Shaping a nanobody against a GIY-YIG domain protein

A phenylalanine, set in a loop just after two prolines, marked the site that a nanobody covered on a GIY-YIG domain-containing protein from Hyphomicrobium. All structures and binding outcomes described here were predicted by computation, and none was measured.

Target sequence: MGLQGFAPQKNVERIPAVYWPGVSGALHLHWAFSCRELPPFAAGHFNYVFVRSMPDGERTPLFIGETANFIERMQDHEQWRNAICLGMNEVHVNLSADSYWGRRLIESDLLQTHRPPLNRG

Starting nanobody: EVQLVESGGGLVQPGGSLRLSCTTSTSDFTNIAIGWYRQAPGKQRELVASILGDGSADYADSMKGRFTISRDNARNTVFLEMNNLTTEDTAVYYCNAFIIFPDDELASYWGQGTQVTVSS

Co-folded model of the target and the binder:
């Protein structure tokens, strides 16, 4: 919950914005979530980055992907366990694409800039 | 100010059914997802079901076939129909919405919860 004993209920949480640059020069807006508490739209369509976030604020992309159903994807996502072993603690979610092709363009743009260790192959 | 109000909880016998409602206080925002979570005593909060603005829905595996999420956009209300309830379904049920504001800010809003108790 993270809210207790204050004035009129504080039941709102602002989600941190993180911009990941792509090779096109675009800055792709993402929303940073703890990997321990995924949002309810995890069943939806979005682009995502598995991220290791350090106390000094450094963020390292470990895997870049897109999905039409993140919950189903996560049930057998081989890179989830690998990312956890590499210290993943955040999932960054980009909601800007309206279509499969839009998500693929964003994914490709990010992959050509960042080359995360778990996307090698 | 956005508020979410849950209702429809209560006491029900095993095998029974309940319908929960979550109503938002305003329609001045882009609603991208509404989800139902539950939290039993001593356990972590878990996602039960979610529904997007276009009506597409998904469910946690243990709820498939028993729970149905739906929305009535005209009334800004999301429903969770729960069937074949067991004592394992006893929990406080929370509705949660993610809302994007015009200045590209994303916020998560929680209701106060509604208690569901499944007991003989």
């Amino acid at each position: 919950m993270g809210l207790q004993g204050f004035a009129p209920q504080k039941n709102v949480e602002r989600i941190p914005a993180v911009y990941w640059p792509g090779v096109s020069g675009a800055l792709h807006l993402h929303w940073a979530f703890s990997c321990r508490e995924l949002p309810p739209f995890a069943a939806g369509h979005f682009n995502y980055v598995f991220v290791r976030s350090m106390p000094d604020g450094e963020r390292t992309p470990l895997f870049i992907g897109e999905t039409a159903n993140f919950i189903e994807r996560m049930q057998d996502h081989e890179q989830w366990r690998n990312a956890i072993c590499l210290g993943m603690n955040e999932v960054h979610v980009n909601l800007s694409a309206d279509s499969y092709w839009g998500r693929r363009l964003i994914e490709s743009d990010l992959l050509q800039t960042h080359r995360p260790p778990l996307n090698r192959g | 100010e956005v508020q979410l109000v849950e209702s429809g909880g209560g006491l029900v016998q095993p095998g029974g059914s309940l319908r929960l409602s979550c109503t938002t206080s305003t329609s001045d925002f882009t609603n991208i997802a509404i989800g139902w979570y539950r939290q039993a005593p001593g356990k972590q909060r878990e996602l039960v079901a979610s529904i997007l603005g276009d009506g597409s829905a998904d469910y946690a595996d243990s709820m498939k076939g028993r729970f149905t999420i739906s929305r009535d956009n005209a009334r800004n209300t999301v429903f969770l129909e729960m069937n074949n309830l067991t004592t394992e379904d006893t929990a406080v049920y929370y509705c949660n919405a993610f809302i994007i504001f015009p200045d590209d800010e994303l916020a998560s809003y929680w209701g106060q919860g509604t208690q569901v108790t499944v007991s003989s």

Numbering runs sequentially along each chain, without an antibody scheme, and residues belong to the nanobody unless marked as the target's.

At the start, that phenylalanine, target F41, lay against I32 and A33 of CDR1, L52 of CDR2 and F98 of CDR3. Nearby, L106, S108 and W110 formed backbone hydrogen bonds with target I15, E13 and N11, along the edge of a strand. From the framework, Y37 hydrogen-bonded to the backbone of target L38, and R45 formed a salt bridge with target E37. Each design was built on and compared with the best so far, called the reference, which was initially the starting nanobody.

1. D58R, in CDR2, left the prediction about level. Aspartate had only grazed target A43 and N69, whereas the longer arginine rested on the first and hydrogen-bonded to the second. The added contacts brought no clear benefit, and the reference stood.

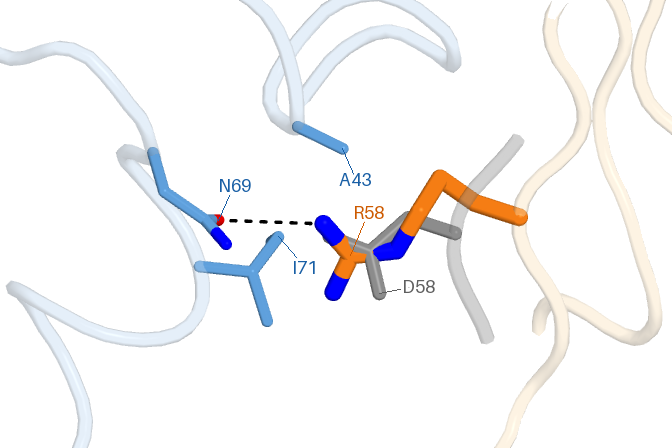
D58R, with the old side chain in gray, the new one in orange, and target A43, N69 and I71 in blue. Here and below, any dashes link polar atoms that lie close in one sampled model; the text follows the consensus of the predictions, so the two can differ.

2. S50R, also in CDR2, was expected to hurt. The small serine had sat against target P40 and hydrogen-bonded to its backbone. With arginine the nanobody could not be placed reliably, perhaps because so long a side chain lacked room.

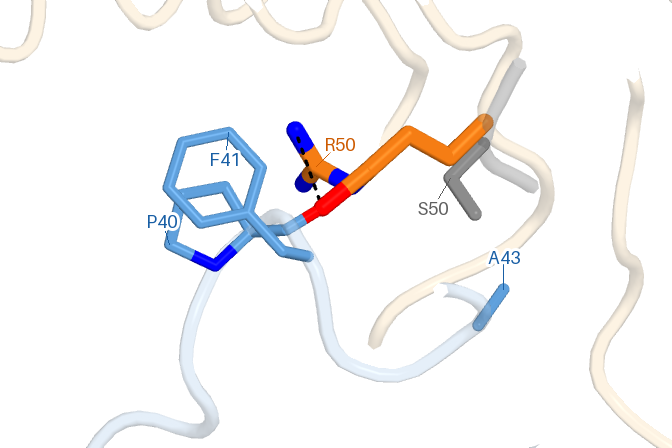
S50R beside target P40, F41 and A43.

3. A33R+I34P+G35Y+D58V came out behind in the prediction. A33 had contacted target F41, G35 had brushed target P40, and I34 and D58 had made little or no contact. No dependable complex emerged. Crowding or proline strain in CDR1 were possible causes.

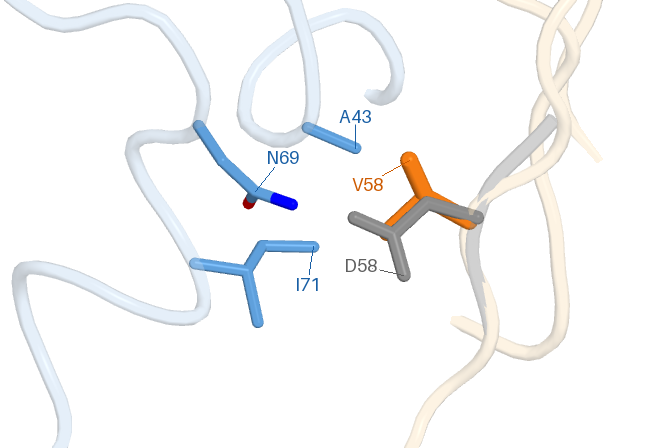
D58V, laid onto the earlier design's pose, near target A43, N69 and I71.

4. F98I+D104I, both in CDR3, was predicted to be tolerated, without gain. I98 kept target P40 and F41 but lost target I15, F33 and P39, while residue 104 moved from target L29 to W31. New contacts elsewhere, including a hydrogen bond from E1 to target Q9, may have compensated. Neither mutation was kept.

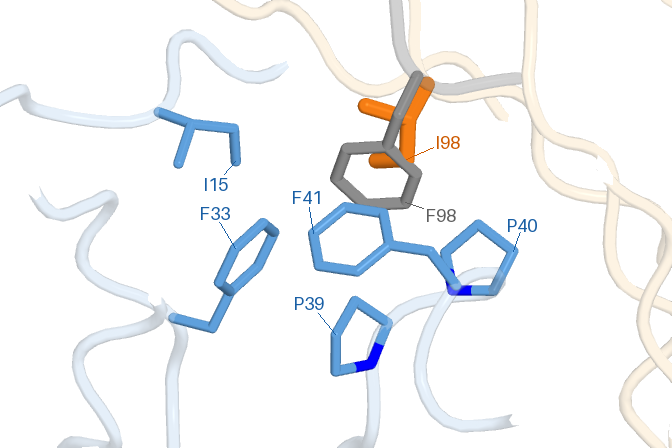
F98I among target I15, F33, P39, P40 and F41.

5. With G35H+L106D, the modelled interface deteriorated sharply. L106 in CDR3 had lain against target I15 and W31, and G35 close to target P40. The new arrangement was uncertain. A charge on that hydrophobic patch was probably costly, although histidine's bulk could have contributed.

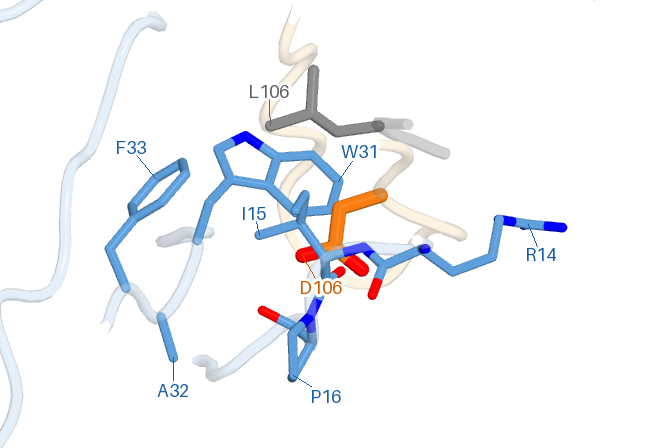
L106D, superimposed on the earlier pose, with target I15, W31 and F33.

6. L52I+A107L was predicted to boost binding. In CDR3, alanine had merely skimmed the target strand, but leucine settled against target V12 and R14. I52 lost the contact with target F41, while D58 reached target I71 and D104 hydrogen-bonded to target Y19. Fuller cover of the strand was a plausible explanation, though neither mutation was tried alone. Both entered the new reference.

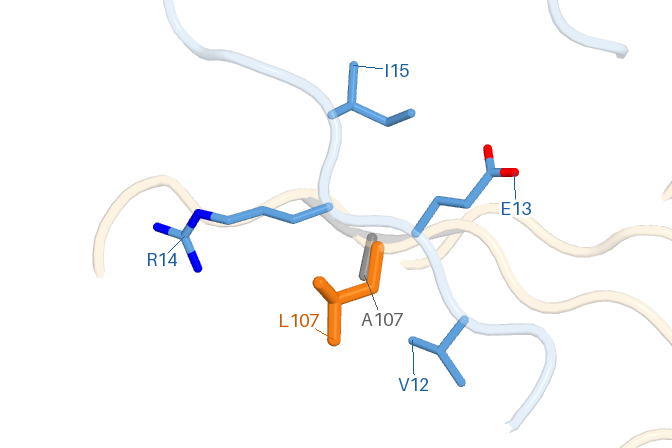
A107L alongside target V12, E13, R14 and I15.

7. F98L came out ahead in the prediction and was carried forward. Leucine retained target F33, P40 and F41 while giving up target I15 and P39, and Y37 gained contact with target E37. The smaller side chain may have fitted this hydrophobic patch more comfortably, despite touching less of it.

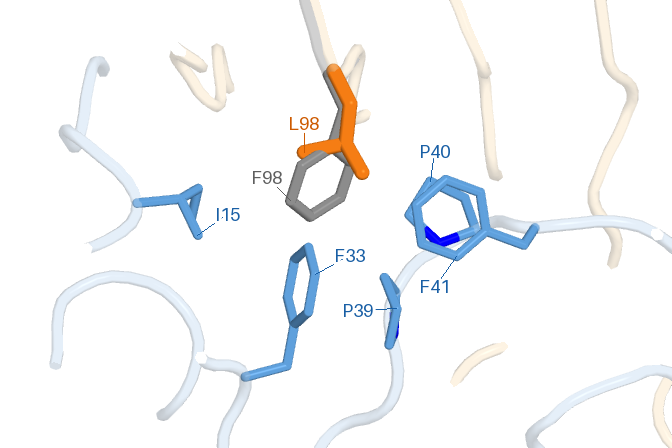
F98L with target I15, F33, P39, P40 and F41.

8. I52P was predicted to diminish binding. In the current reference, I52 lay against target F41. Proline met target A42 instead, and A33 also lost hold of target F41, suggesting that the enclosure of this ring mattered.

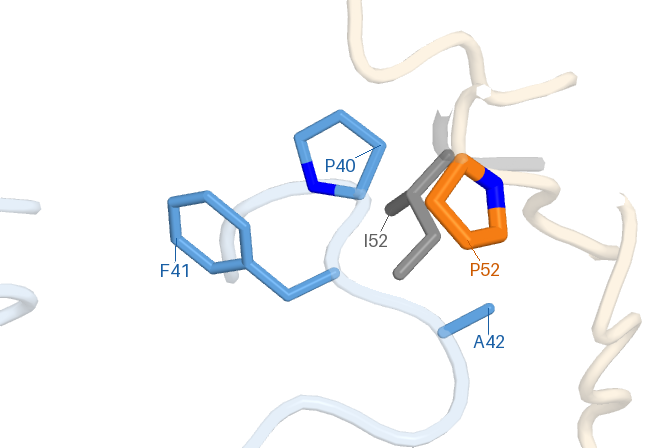
I52P next to target P40, F41 and A42.

9. D104P made little difference to the prediction and was not kept. Aspartate's hydrogen bond to target Y19 and contact with target L29 gave way to a nonpolar contact with target W31, apparently an even trade.

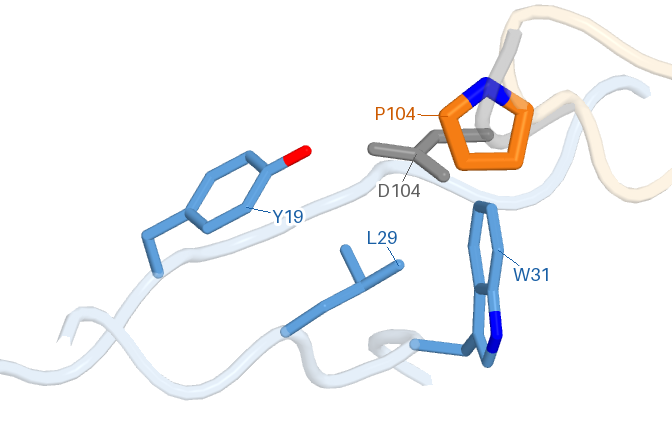
D104P near target Y19, L29 and W31.

10. S50G+I52F+D58Y+S108D was predicted to be severely damaging. S50 and I52 had held target P40 and F41, D58 had been peripheral, and S108 had paired with the backbone of target E13. No trustworthy placement remained. Either the reshaped CDR2 or a negative charge near that glutamate might have been responsible.

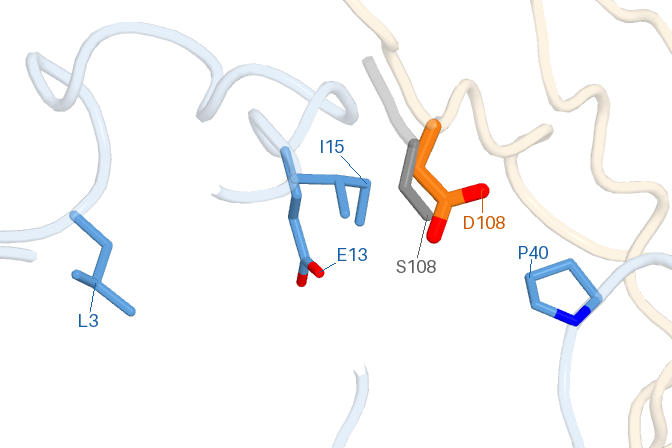
S108D with target L3, E13, I15 and P40.

11. S56R+A57S, in CDR2, came out roughly even in the prediction. Neither original residue had steadily touched the target. Arginine now leaned on target H45 and hydrogen-bonded to it, while serine grazed target A43. The contacts did not explain the lack of gain, and the reference was unchanged.

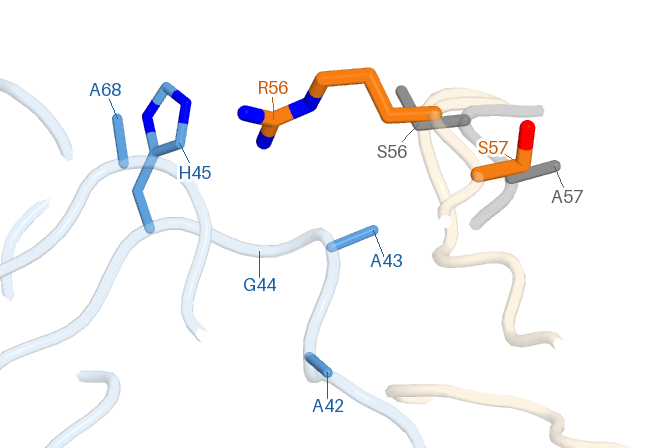
S56R+A57S beside target A43, G44 and H45.

12. S50L+L98S+L106M+L107R fell far behind in the prediction. The replaced residues had covered target P40, F41, W31 and V12, among others, and the variant had no reliable position. Serine at 98 presumably sacrificed hydrophobic contact, and R107 may have repelled target R14, but the effects could not be separated.

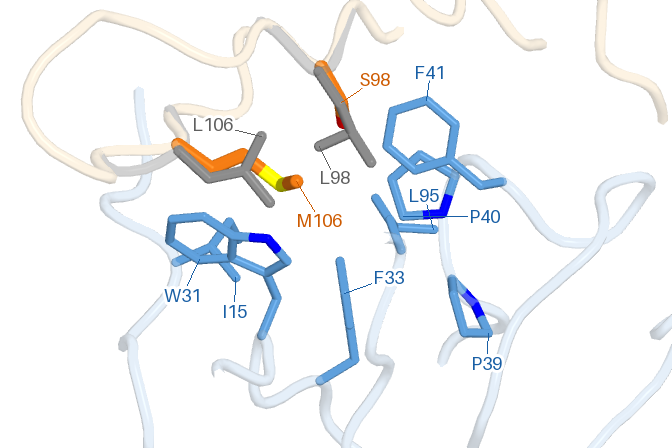
L106M and L98S amid target I15, W31, F33, P40 and F41.

13. D104E+E105Y+L106Y+S108D was expected to hurt greatly. Tyrosine at 105 could not preserve the salt bridge with target R14, and both 106 and 108 had been paired with the target's backbone. Disrupted pairing was a reasonable inference, although the complex was too uncertain to show it.

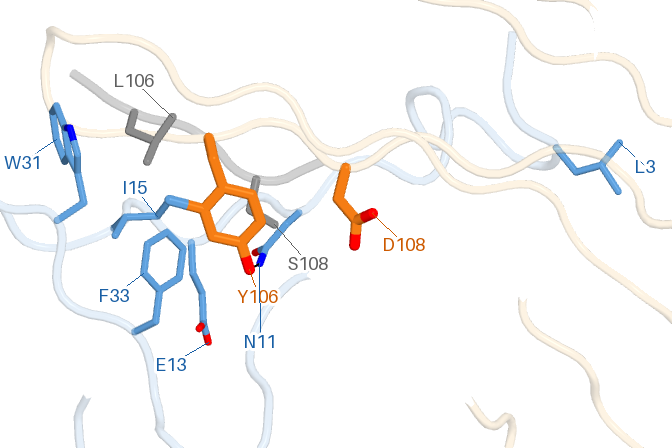
L106Y and S108D near target E13, I15, W31 and F33.

14. With L98I, the modelled interface deteriorated. Isoleucine still touched target P40 and F41 but no longer reached target F33. Since the two side chains are isomers, shape was the likely cause: isoleucine branches closer to the backbone.

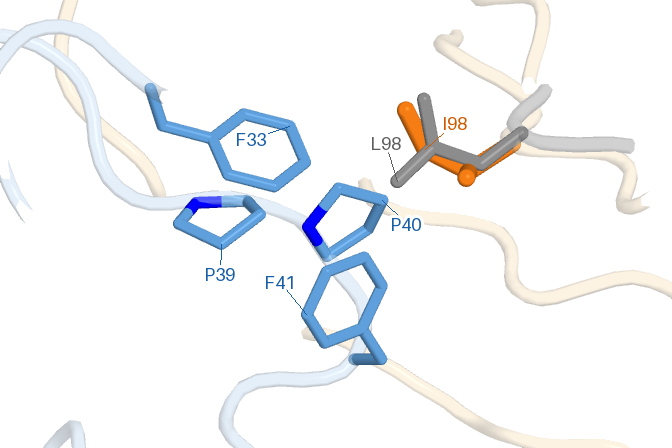
L98I facing target F33, P39, P40 and F41.

15. I52T+D54E+L98I+D104V was predicted to be damaging. T52 lost target F41, residue 54 still made no steady contact, and V104 exchanged the hydrogen bond to target Y19 for contact with target W31. Here I98 reached target F33 but missed F41. Uncovering that phenylalanine may have outweighed the gains, which included N96 meeting target P40.

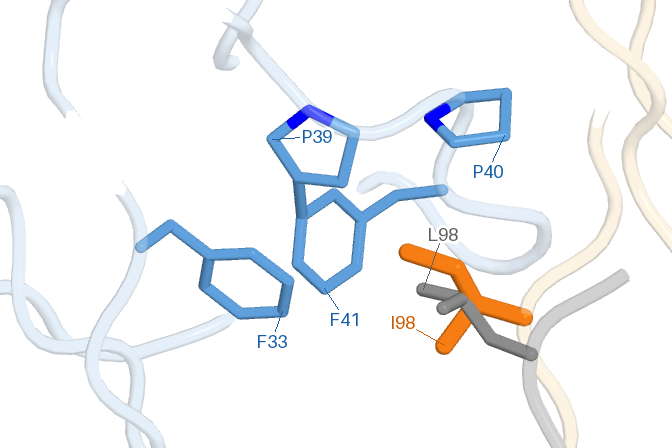
L98I and the surrounding target F33, P39, P40 and F41.

16. D58N was predicted to be neutral and was not retained. Asparagine rested on target A43, which aspartate had only brushed. As with arginine, closer contact here seemed to count for little.

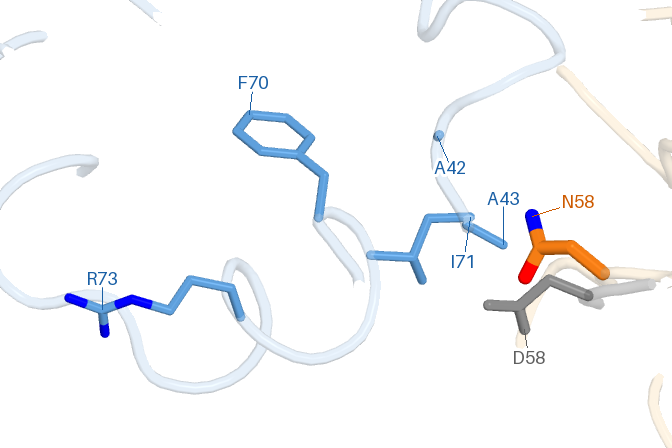
D58N near target A42, A43 and I71.

17. L98N+D104I+L106V+S108D was predicted to diminish binding steeply. The two leucines had covered hydrophobic residues including target F33, F41 and W31, and the variant could not be positioned with confidence. Polar N98, shorter V106 and charged D108 were all suspects, whereas D104I had appeared in a tolerated design.

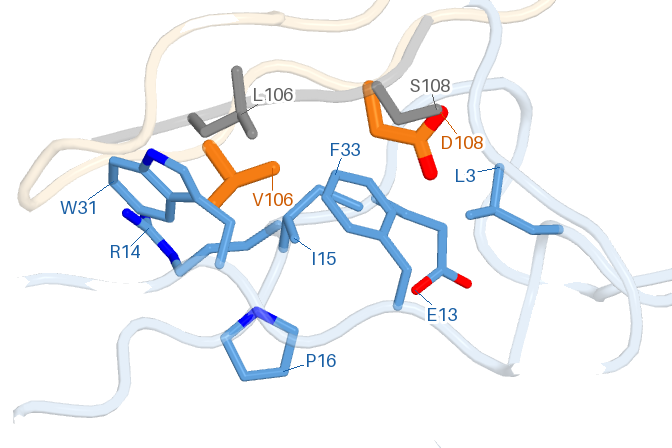
L106V and S108D, laid onto the earlier pose, with target E13, I15 and W31.

18. With I34T+S56R+I100L+D104P, the modelled interface improved, and all four mutations were kept. In CDR3, I100 had scarcely reached target L95, but L100 lay against target W31, as did P104, which gave up target Y19 and L29. R56 hydrogen-bonded to target H45, and residue 34 still only grazed target P40. S56R and D104P had featured in neutral designs, so joint cover of the tryptophan was an attractive but unproven explanation.

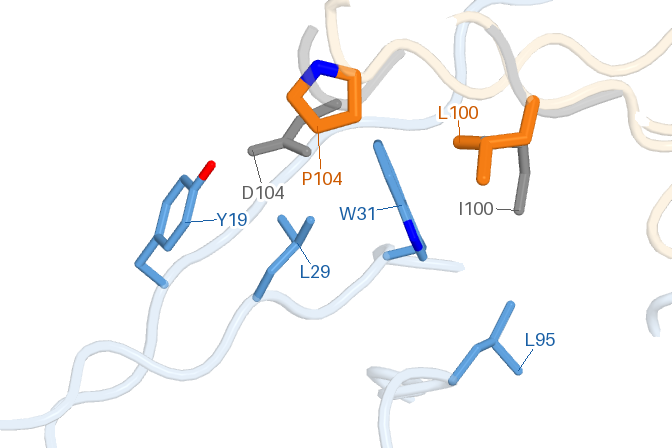
D104P and I100L with target Y19, L29, W31 and L95.

Design 18 was the best overall and came out far ahead of the start in the prediction. It carried I34T+L52I+S56R+F98L+I100L+D104P+A107L.

Final nanobody: EVQLVESGGGLVQPGGSLRLSCTTSTSDFTNIATGWYRQAPGKQRELVASIIGDGRADYADSMKGRFTISRDNARNTVFLEMNNLTTEDTAVYYCNALILFPDPELLSYWGQGTQVTVSS

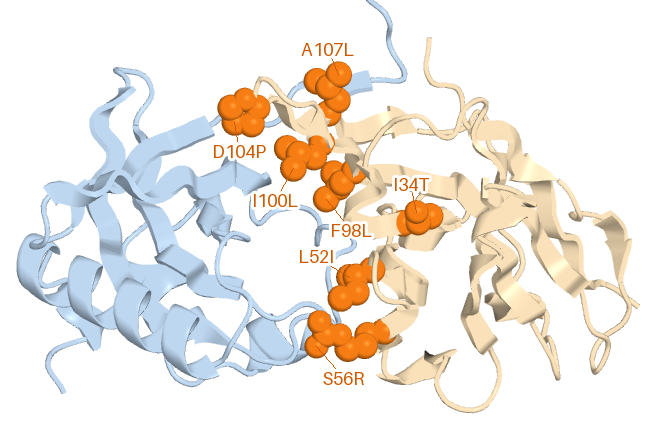
The final complex, with the target in pale blue, the nanobody in pale orange and side chains that differ from the start as orange spheres.

The predictions favored a binder that gripped both a loop and a strand of this target. Around target P40 and F41, they preferred small residues at 33 and 50, an aliphatic side chain at 52, and leucine over phenylalanine or isoleucine at 98. Along the strand, they favored backbone pairing through L106, S108 and W110, with L107 over target V12 and E105 opposite target R14. Nonpolar residues at 100, 104 and 106 covered target W31 in the best design. Framework Y37 and R45 supplied polar contacts but were never varied.

Position 104 tolerated several side chains, and 58 accepted polar ones, though extra contacts there did not by themselves raise predicted binding. The predictions argued against arginine at 50, proline at 52 and, less directly, polar residues at 98 or bulk at 35. Every design that replaced L106 or introduced S108D fell far behind, always alongside other mutations, so the safer choice was to leave both positions alone.